The starting design is a helical minibinder of 72 residues, and its target is a calcium-binding protein from Chroococcales, possibly a single domain of a larger chain.

Target sequence: MALIEGTAGNDSRFGTNGNDTIRGFGGDDFLNGLGGSDQIFGGSGNDVLFGFGASDILNGGSGNDHVEGGLGFDVLTGGTGADRFVFRNGFDGSTDIITDFVVADDTLVFEDFGVGNGTLNVDAFRIGSAAGDSTDRFIYNSSTGDLFFDADGIGGIGQVHIATLSANLAMTNNDISLIA

Starting binder sequence: KYKKKEMSEDEQEEYMKKEFPEFMKKLKKYGDEKKDKIVDEFEKRADEFGEEYGNEYGFADEMKAMYRVYRQ

Folding the sequences together gives this model.
Amino acid sequence: MALIEGTAGNDSRFGTNGNDTIRGFGGDDFLNGLGGSDQIFGGSGNDVLFGFGASDILNGGSGNDHVEGGLGFDVLTGGTGADRFVFRNGFDGSTDIITDFVVADDTLVFEDFGVGNGTLNVDAFRIGSAAGDSTDRFIYNSSTGDLFFDADGIGGIGQVHIATLSANLAMTNNDISLIA
Amino acid sequence: KYKKKEMSEDEQEEYMKKEFPEFMKKLKKYGDEKKDKIVDEFEKRADEFGEEYGNEYGFADEMKAMYRVYRQ
């Protein structure tokens, strides 16, 4: 268990494979917890936070941050500014919690999910508990805050619980961005 | 050929702490006009590394995710 601190300038910091605490402070930082259950604080500036492995707690702070929990069950806070919560297609079965998603400012980013590139097509987004047709790919349940990915919509592939956000967000397809 | 061995967490840490500073050093030295080329170079290095260690679902992809943050 280590305490790892940056400076007021732009820093790059890596944890250890133990449970670490990492603080970027000011500047545009890159912070990666590595293995173990970590707590990562970006601070001010436009930061890049990677939890990497295991279950982590990430807080972007102020500024426009890239927040990527990685594997495990992560608790993600963007803070103020326009933040990106980034998910890559993987197989660990975990679900992250996003504590403070702001529809007007923040974006959910899904990389390598086989859905396309750019802003999610309106036909691929549904508010409900499950896909309603074969084109739905992301489903937000407004009553629970749960966000699901469904690879084929109403097809034979079951949906995956990717994240839980706040309930009653005015989510639309414009809040989801894809990277192919 | 079957993967040679699984990479330990310590080996992952060592690789990352060696490679990422070199990536950032090149980004700083060559500026914005060459960012995509530098990202491509380091993604290729990560892929080659992953193939050697059979990292089909893990570490090589994590390295590439970190580099791609800097793509234009």

All structures and effects reported here come from computed predictions of the complex, and none is measured.

The binder lays helices 1 and 3 across a surface of strands and loops. On helix 1, Glu9, Asp10 and Glu13 form hydrogen bonds with target Asn17, while Met16, Lys17 and Phe20 gather around target Phe14. On helix 3, Phe59 and Glu62 lie against target Phe52, and Ala65, Met66 and Val69 cover target Phe50. The binder's Arg68 forms a salt bridge with target Glu111. Each step below alters the parent sequence, meaning the best design up to that point.

## Step 1: Position 69

Once Val69Ala is made, the predicted interaction with the target is weakened. In the parent, this helix 3 valine rests against target Val48, Phe50 and His66. The alanine variant cannot be placed on the target with confidence, so its contacts are unknown. Removing two methyl groups may cost useful hydrophobic contact in this particular sequence. Val69 stays.

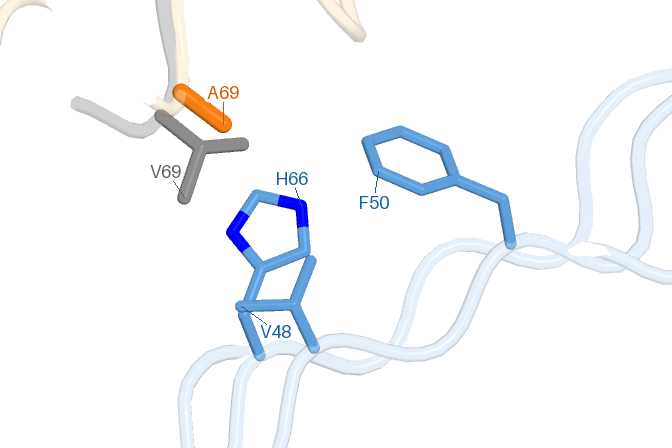
Val69Ala beside target Val48, Phe50 and His66, with the old side chain in gray, the new one in orange and target residues in blue. Here and below, any dashes link polar atoms that lie close in one sampled model; the text goes by what most predictions agree on, which may be fewer bonds.

## Step 2: Positions 9, 13 and 17

With Glu9Lys, Glu13Asp and Lys17Ser together, the binder is predicted to hold the target more loosely. All three sit on helix 1. In the parent, Glu9 and Glu13 hydrogen-bond to target Asn17, and Lys17 lies along target Phe14 while bonding to the backbone of target Gly15. The variant has no reliable bound arrangement. Reversing one charge and shortening two side chains could each disturb this edge, but the effects cannot be separated. None is kept.

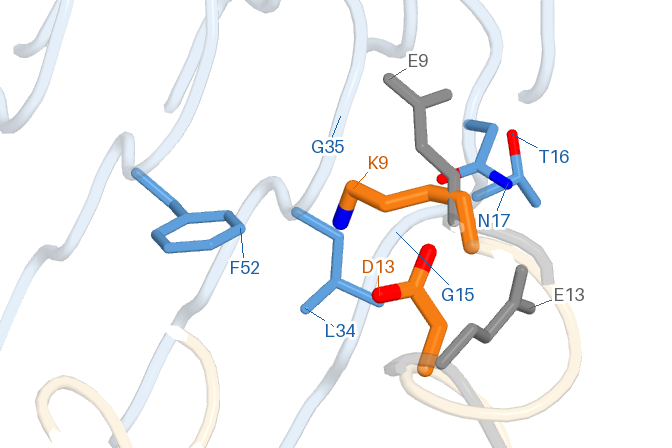
Glu13Asp and Glu9Lys near target Gly15, Thr16, Asn17, Leu34, Gly35 and Phe52.

## Step 3: Position 41

Carrying Glu41Lys, the binder is expected to bind about as before. Position 41 is on helix 2, and neither side chain makes lasting contact with the target, which probably explains why a full charge reversal matters so little. Elsewhere, the binder's Met66 picks up target Phe14 without evident benefit. The parent sequence is unchanged.

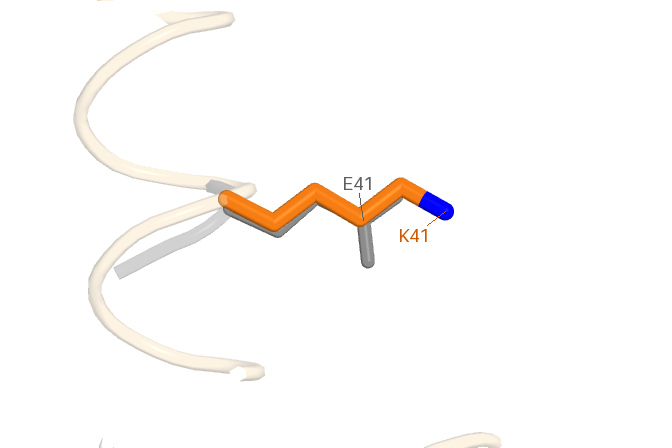
Glu41Lys, with no target residue near enough to draw.

## Step 4: Position 59

Versus the parent sequence, Phe59Tyr is predicted to bind better. Both rings sit against target Phe52, so this helix 3 position keeps its aromatic contact while gaining a hydroxyl. Other binder contacts rearrange. Glu62 gains a hydrogen bond to target Asn32 and a contact with target Phe50, and Met66 reaches target Phe14. Meanwhile Asp10 loses its bond to target Asn17, and Met16 leaves target Phe52.

The hydroxyl has no identified partner, so the benefit may come from a better seating of helix 3. Tyr59 is carried forward.

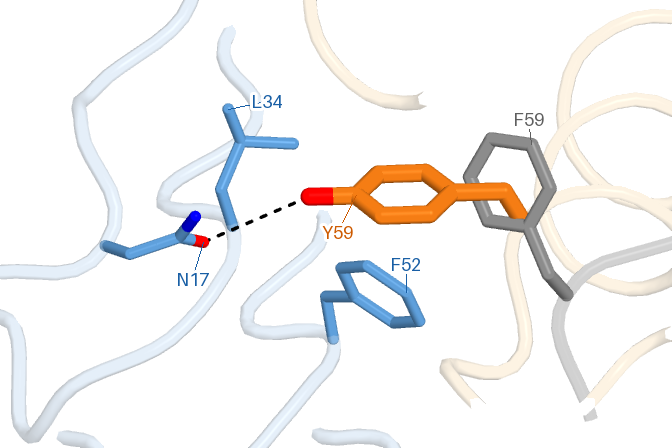
Phe59Tyr near target Asn17, Leu34 and Phe52.

## Step 5: Position 68

Predicted binding after Arg68Met is reduced. The helix 3 arginine forms a salt bridge with target Glu111, although it also lies close to the like charge of target Arg88. Methionine is long but neutral, and only grazes Glu111. The salt bridge appears to be worth more than any relief from repulsion, so Arg68 stays.

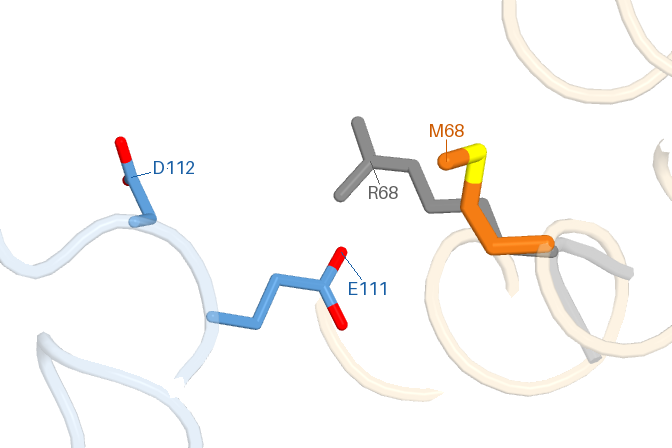
Arg68Met beside target Glu111 and Asp112.

## Step 6: Position 62

If Glu62Ala is introduced, binding is expected to weaken sharply. In the parent, this helix 3 glutamate hydrogen-bonds to target Asn32 and lies against target Phe50 and Phe52. The variant yields no trustworthy placement on the target. Glutamate offers both a polar tip and methylene groups that can rest on aromatic rings, and alanine probably gives up both roles at once. Glu62 is retained.

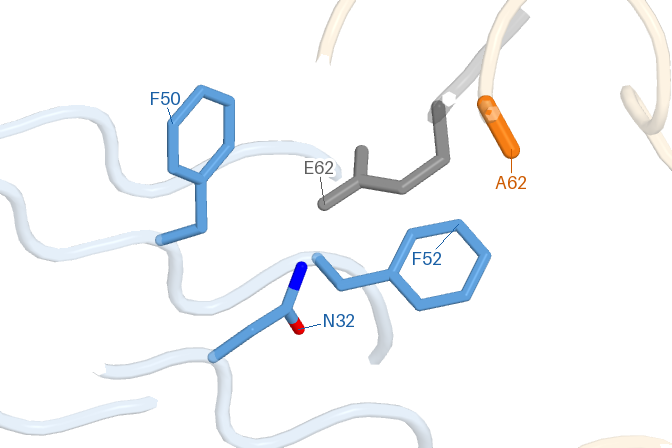
Glu62Ala, laid onto the earlier design's pose, with target Asn32, Phe50 and Phe52.

## Step 7: Position 69

Once Val69Ala is made in the parent that carries Tyr59, the predicted interaction is greatly strengthened. Alanine keeps valine's contacts with target Phe50 and His66 but gives up target Val48. The binder's neighbouring Tyr70 now lies against target Val48 and Phe30, and its Asp61 gains a backbone hydrogen bond with target Arg88. Binder Glu62 loses contact with target Phe50.

A smaller side chain plausibly lets helix 3 settle so that these other residues engage. Yet the same change is unfavorable in step 1, where the parent differs only in having Phe59. The benefit therefore seems to depend on position 59, though the contacts do not show how. Ala69 joins Tyr59 in the parent sequence.

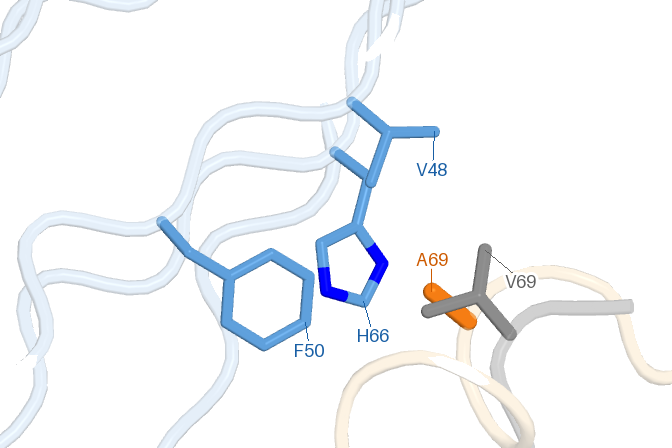
Val69Ala with target Val48, Phe50 and His66.

## Step 8: Positions 13, 39 and 69

With Glu13Gln, Val39Ile and Ala69Val, the modelled binder holds the target more loosely. Gln13 keeps glutamate's contacts with target Asn17 and Leu34, and position 39 on helix 2 stays clear of the target. Val69 regains target Val48, and binder Glu62 returns to target Phe50. However, binder Tyr70 loses target Phe30 and Val48, and binder Arg68 loses a salt bridge that it makes with target Asp112 in the parent.

This largely undoes the rearrangement of step 7, which makes valine the likeliest cause, although it is not isolated here. All three changes are dropped.

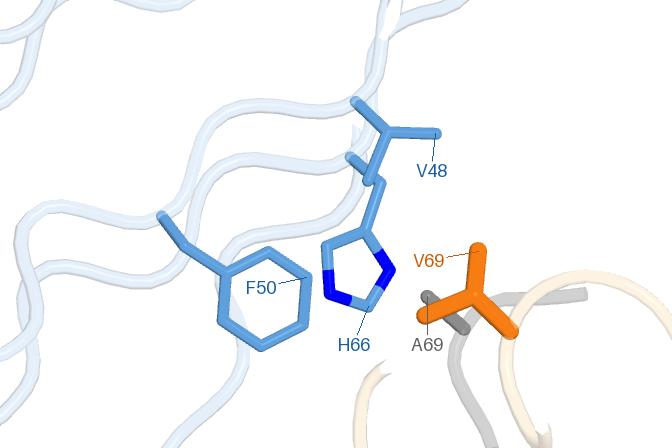
Ala69Val against target Val48, Phe50 and His66.

## Step 9: Positions 9, 17 and 61

Carrying Glu9Asp, Lys17Arg and Asp61Arg, the binder is predicted to bind much less readily. In the parent, Glu9 only brushes target Asn17, Lys17 lies along target Phe14, and Asp61 has its backbone hydrogen bond with target Arg88. No dependable complex emerges for the variant. Arginine at 61 would put a bulky positive group beside target Arg88, and arginine at 17 might fit Phe14 less well, but neither can be singled out. The parent sequence stands.

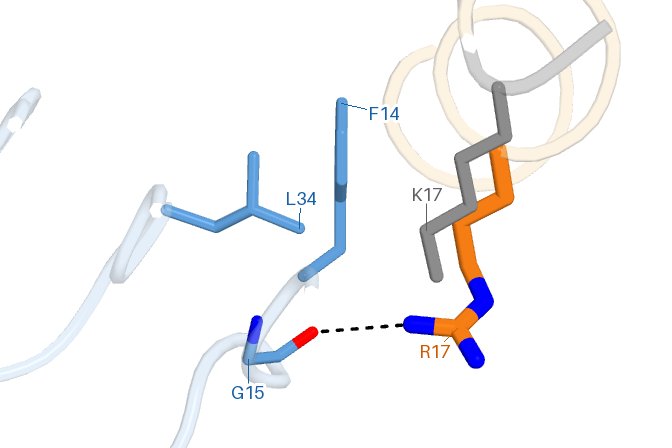
Lys17Arg near target Phe14, Gly15 and Leu34.

## Step 10: Position 59

Versus the parent sequence, Tyr59Trp is predicted to bind far worse. Tryptophan keeps the contact with target Phe52 and extends to target Leu34. Further along helix 3, however, Asp61 loses its backbone bond with target Arg88, and Arg68 loses its salt bridge to target Asp112. The larger ring may shift the helix, buying local hydrophobic contact at the expense of polar links elsewhere. Tyr59 stays.

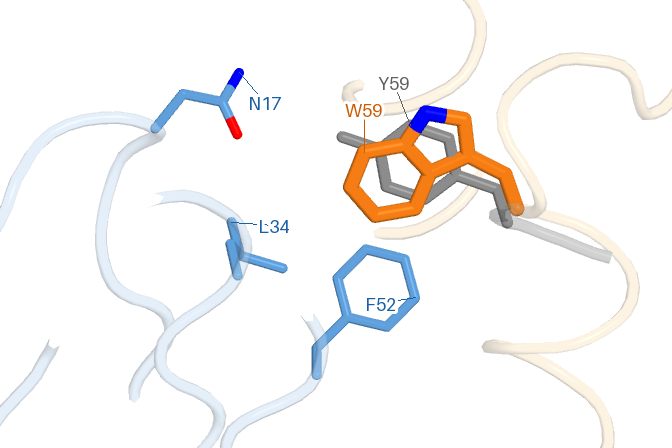
Tyr59Trp near target Asn17, Leu34 and Phe52.

## Step 11: Position 3

Computed binding after Lys3His is essentially unchanged. The residue sits in a loop near the binder's N-terminus, and neither lysine nor histidine engages the target consistently. There appears to be no interaction here to gain or lose, and the change is not adopted.

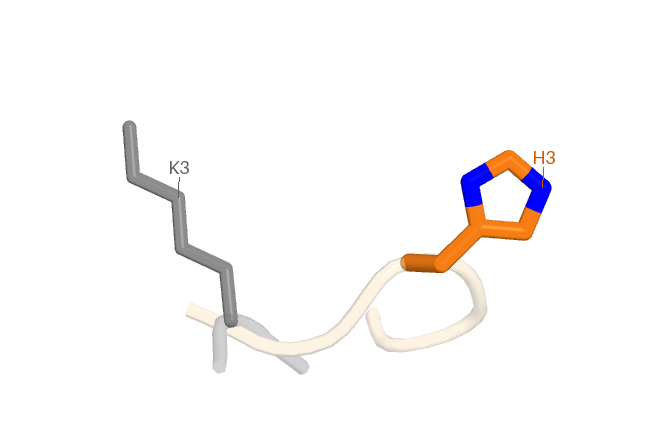
Lys3His, with the old binder laid onto the new pose and no target residue close enough to draw.

## Step 12: Position 61

If Asp61Phe is introduced, binding is expected to become much weaker. Phenylalanine rests against target Arg88, but the backbone hydrogen bond with that residue disappears. Aromatic rings often pair well with arginine, yet here the bulk probably prevents the close approach that the hydrogen bond needs. The parent keeps Asp61.

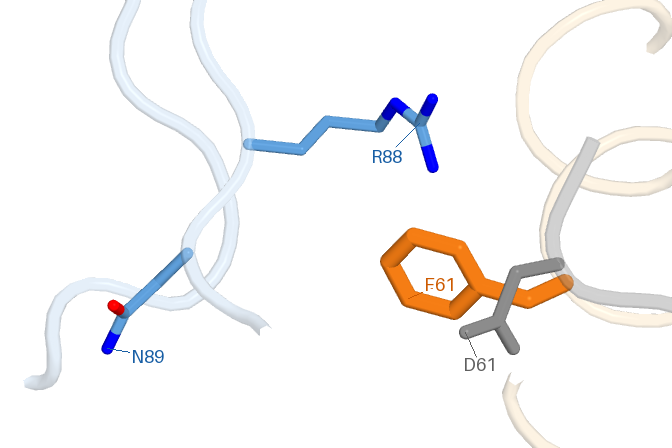
Asp61Phe beside target Arg88 and Asn89.

## Step 13: Positions 13, 41 and 61

Once Glu13Gln, Glu41Lys and Asp61Ser are made, the predicted interaction is strengthened. Gln13 preserves the hydrogen bond to target Asn17 and the contact with target Leu34. Lys41 remains away from the interface, and Ser61 keeps the backbone hydrogen bond with target Arg88.

Because the contacts persist, they do not explain the gain. Each change makes the binder less negative, which might suit a target rich in acidic residues. Still, Glu41Lys alone has little effect in step 3, and no single change can take the credit. All three are carried forward.

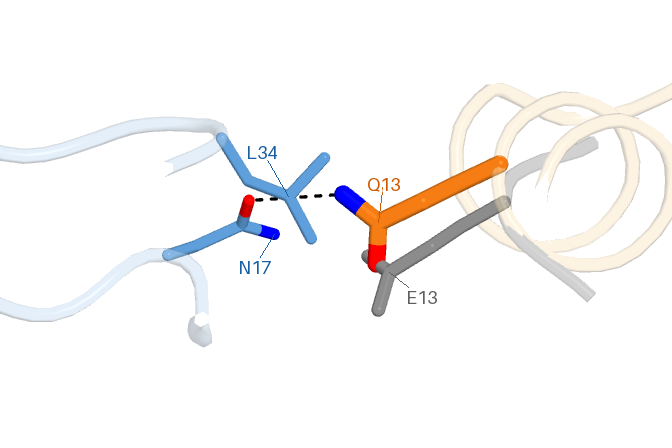
Glu13Gln beside target Asn17 and Leu34.

## Step 14: Position 35

With Lys35Arg, the binder is predicted to hold the target about as tightly as the parent does. The change conserves a positive charge on helix 2, where neither residue has a stable partner on the target. Little effect is understandable, and Lys35 stays.

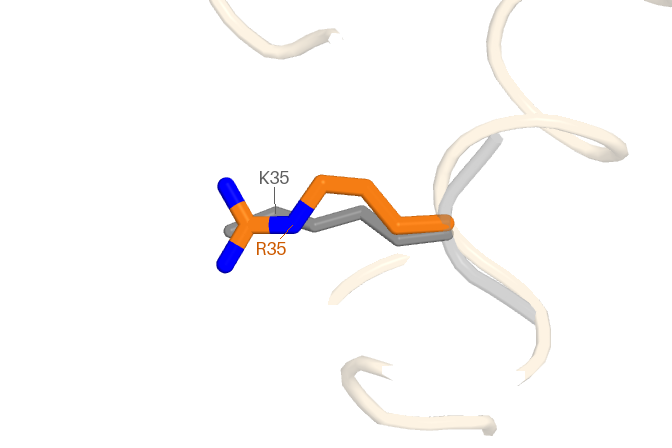
Lys35Arg, with no target residue within drawing range.

## Step 15: Position 17

Carrying Lys17His, the binder is expected to bind far less readily. The parent's lysine lies against target Phe14, whereas the variant's position on the target is too uncertain to interpret. Lysine's flexible chain can follow an aromatic face, and its charge may add attraction. Histidine, being shorter, stiffer and mostly neutral, probably cannot do the same.

Lys17 is retained. Serine and arginine here also belong to variants with weaker predicted binding, though only histidine is tested alone.

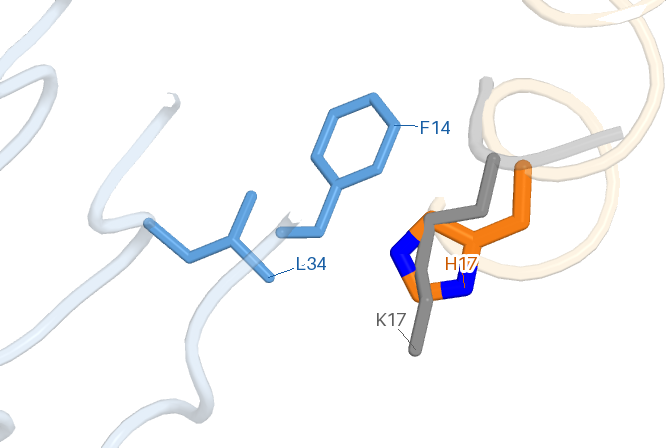
Lys17His, laid onto the earlier design's pose, with target Phe14 and Leu34.

## Step 16: Position 36

Versus the parent sequence, Asp36Asn is predicted to bind about equally well. It removes a negative charge from helix 2, and neither side chain settles against the target. This suggests that making the binder less negative is not enough in itself. Asp36 stays.

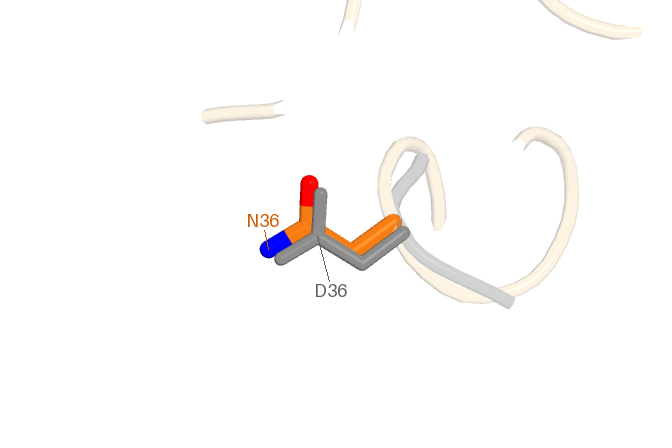
Asp36Asn, with no target residue close enough to show.

## Step 17: Positions 21, 26 and 33

Modelled binding after Pro21Ala, Lys26Leu and Glu33Lys is much the same. Positions 21 and 26 lie in helix 1 and position 33 in a loop, and none contacts the target persistently before or after. The changes alter backbone flexibility, hydrophobicity and charge, but apparently too far from the interface to matter as a group. They are not adopted.

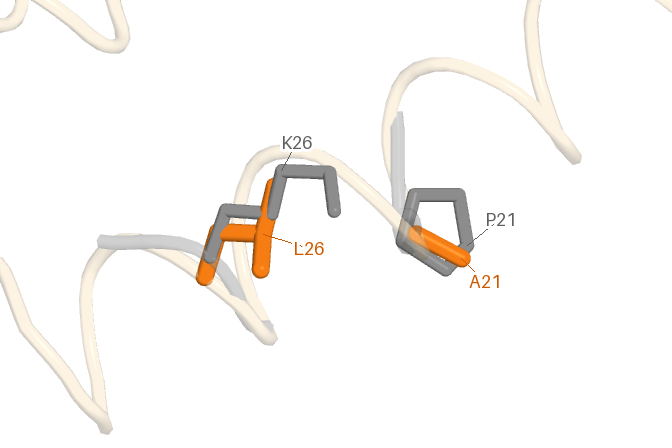
Pro21Ala and Lys26Leu, with no target residue near enough to draw.

## The resulting design

The best design is the one from step 13, which differs from the start by Glu13Gln, Glu41Lys, Phe59Tyr, Asp61Ser and Val69Ala. Its predicted binding is far better than the starting design's, and its interface is modelled with confidence.

Final binder sequence: KYKKKEMSEDEQQEYMKKEFPEFMKKLKKYGDEKKDKIVDKFEKRADEFGEEYGNEYGYASEMKAMYRAYRQ

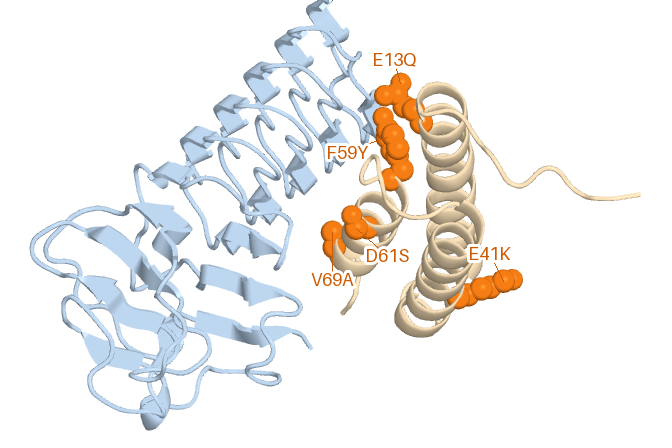
The whole final complex, with the target in pale blue, the binder in pale orange and side chains that differ from the start as orange spheres.

## What this target wants

The predictions favor a binder that covers the target's Phe14, Phe30, Phe50 and Phe52 and makes polar links around them. On helix 1, they favor the long, flexible Lys17 against target Phe14, and either glutamine or glutamate at 13 can bond to target Asn17. Binder Met16, Phe20, Ala65, Met66 and Tyr70 supply nonpolar contact, although none is tested by substitution.

On helix 3, the predictions favor tyrosine at 59 against target Phe52 and, with that tyrosine present, alanine at 69 over target Phe50 and His66. Position 61 suits a small polar residue, serine or aspartate, that preserves the backbone bond with target Arg88. Position 62 calls for glutamate, which in the final design bonds to target Asn32, lies against Phe52 and forms a salt bridge with Arg88. Arginine at 68 pairs with target Glu111 and Asp112.

The predictions disfavor extra bulk at binder positions 59 and 61, histidine at 17, alanine at 62 and neutral methionine at 68. Changes confined to residues away from the interface offer little. A change within it is best judged alongside its neighbours on the helix, since one substitution can reverse the predicted effect of another.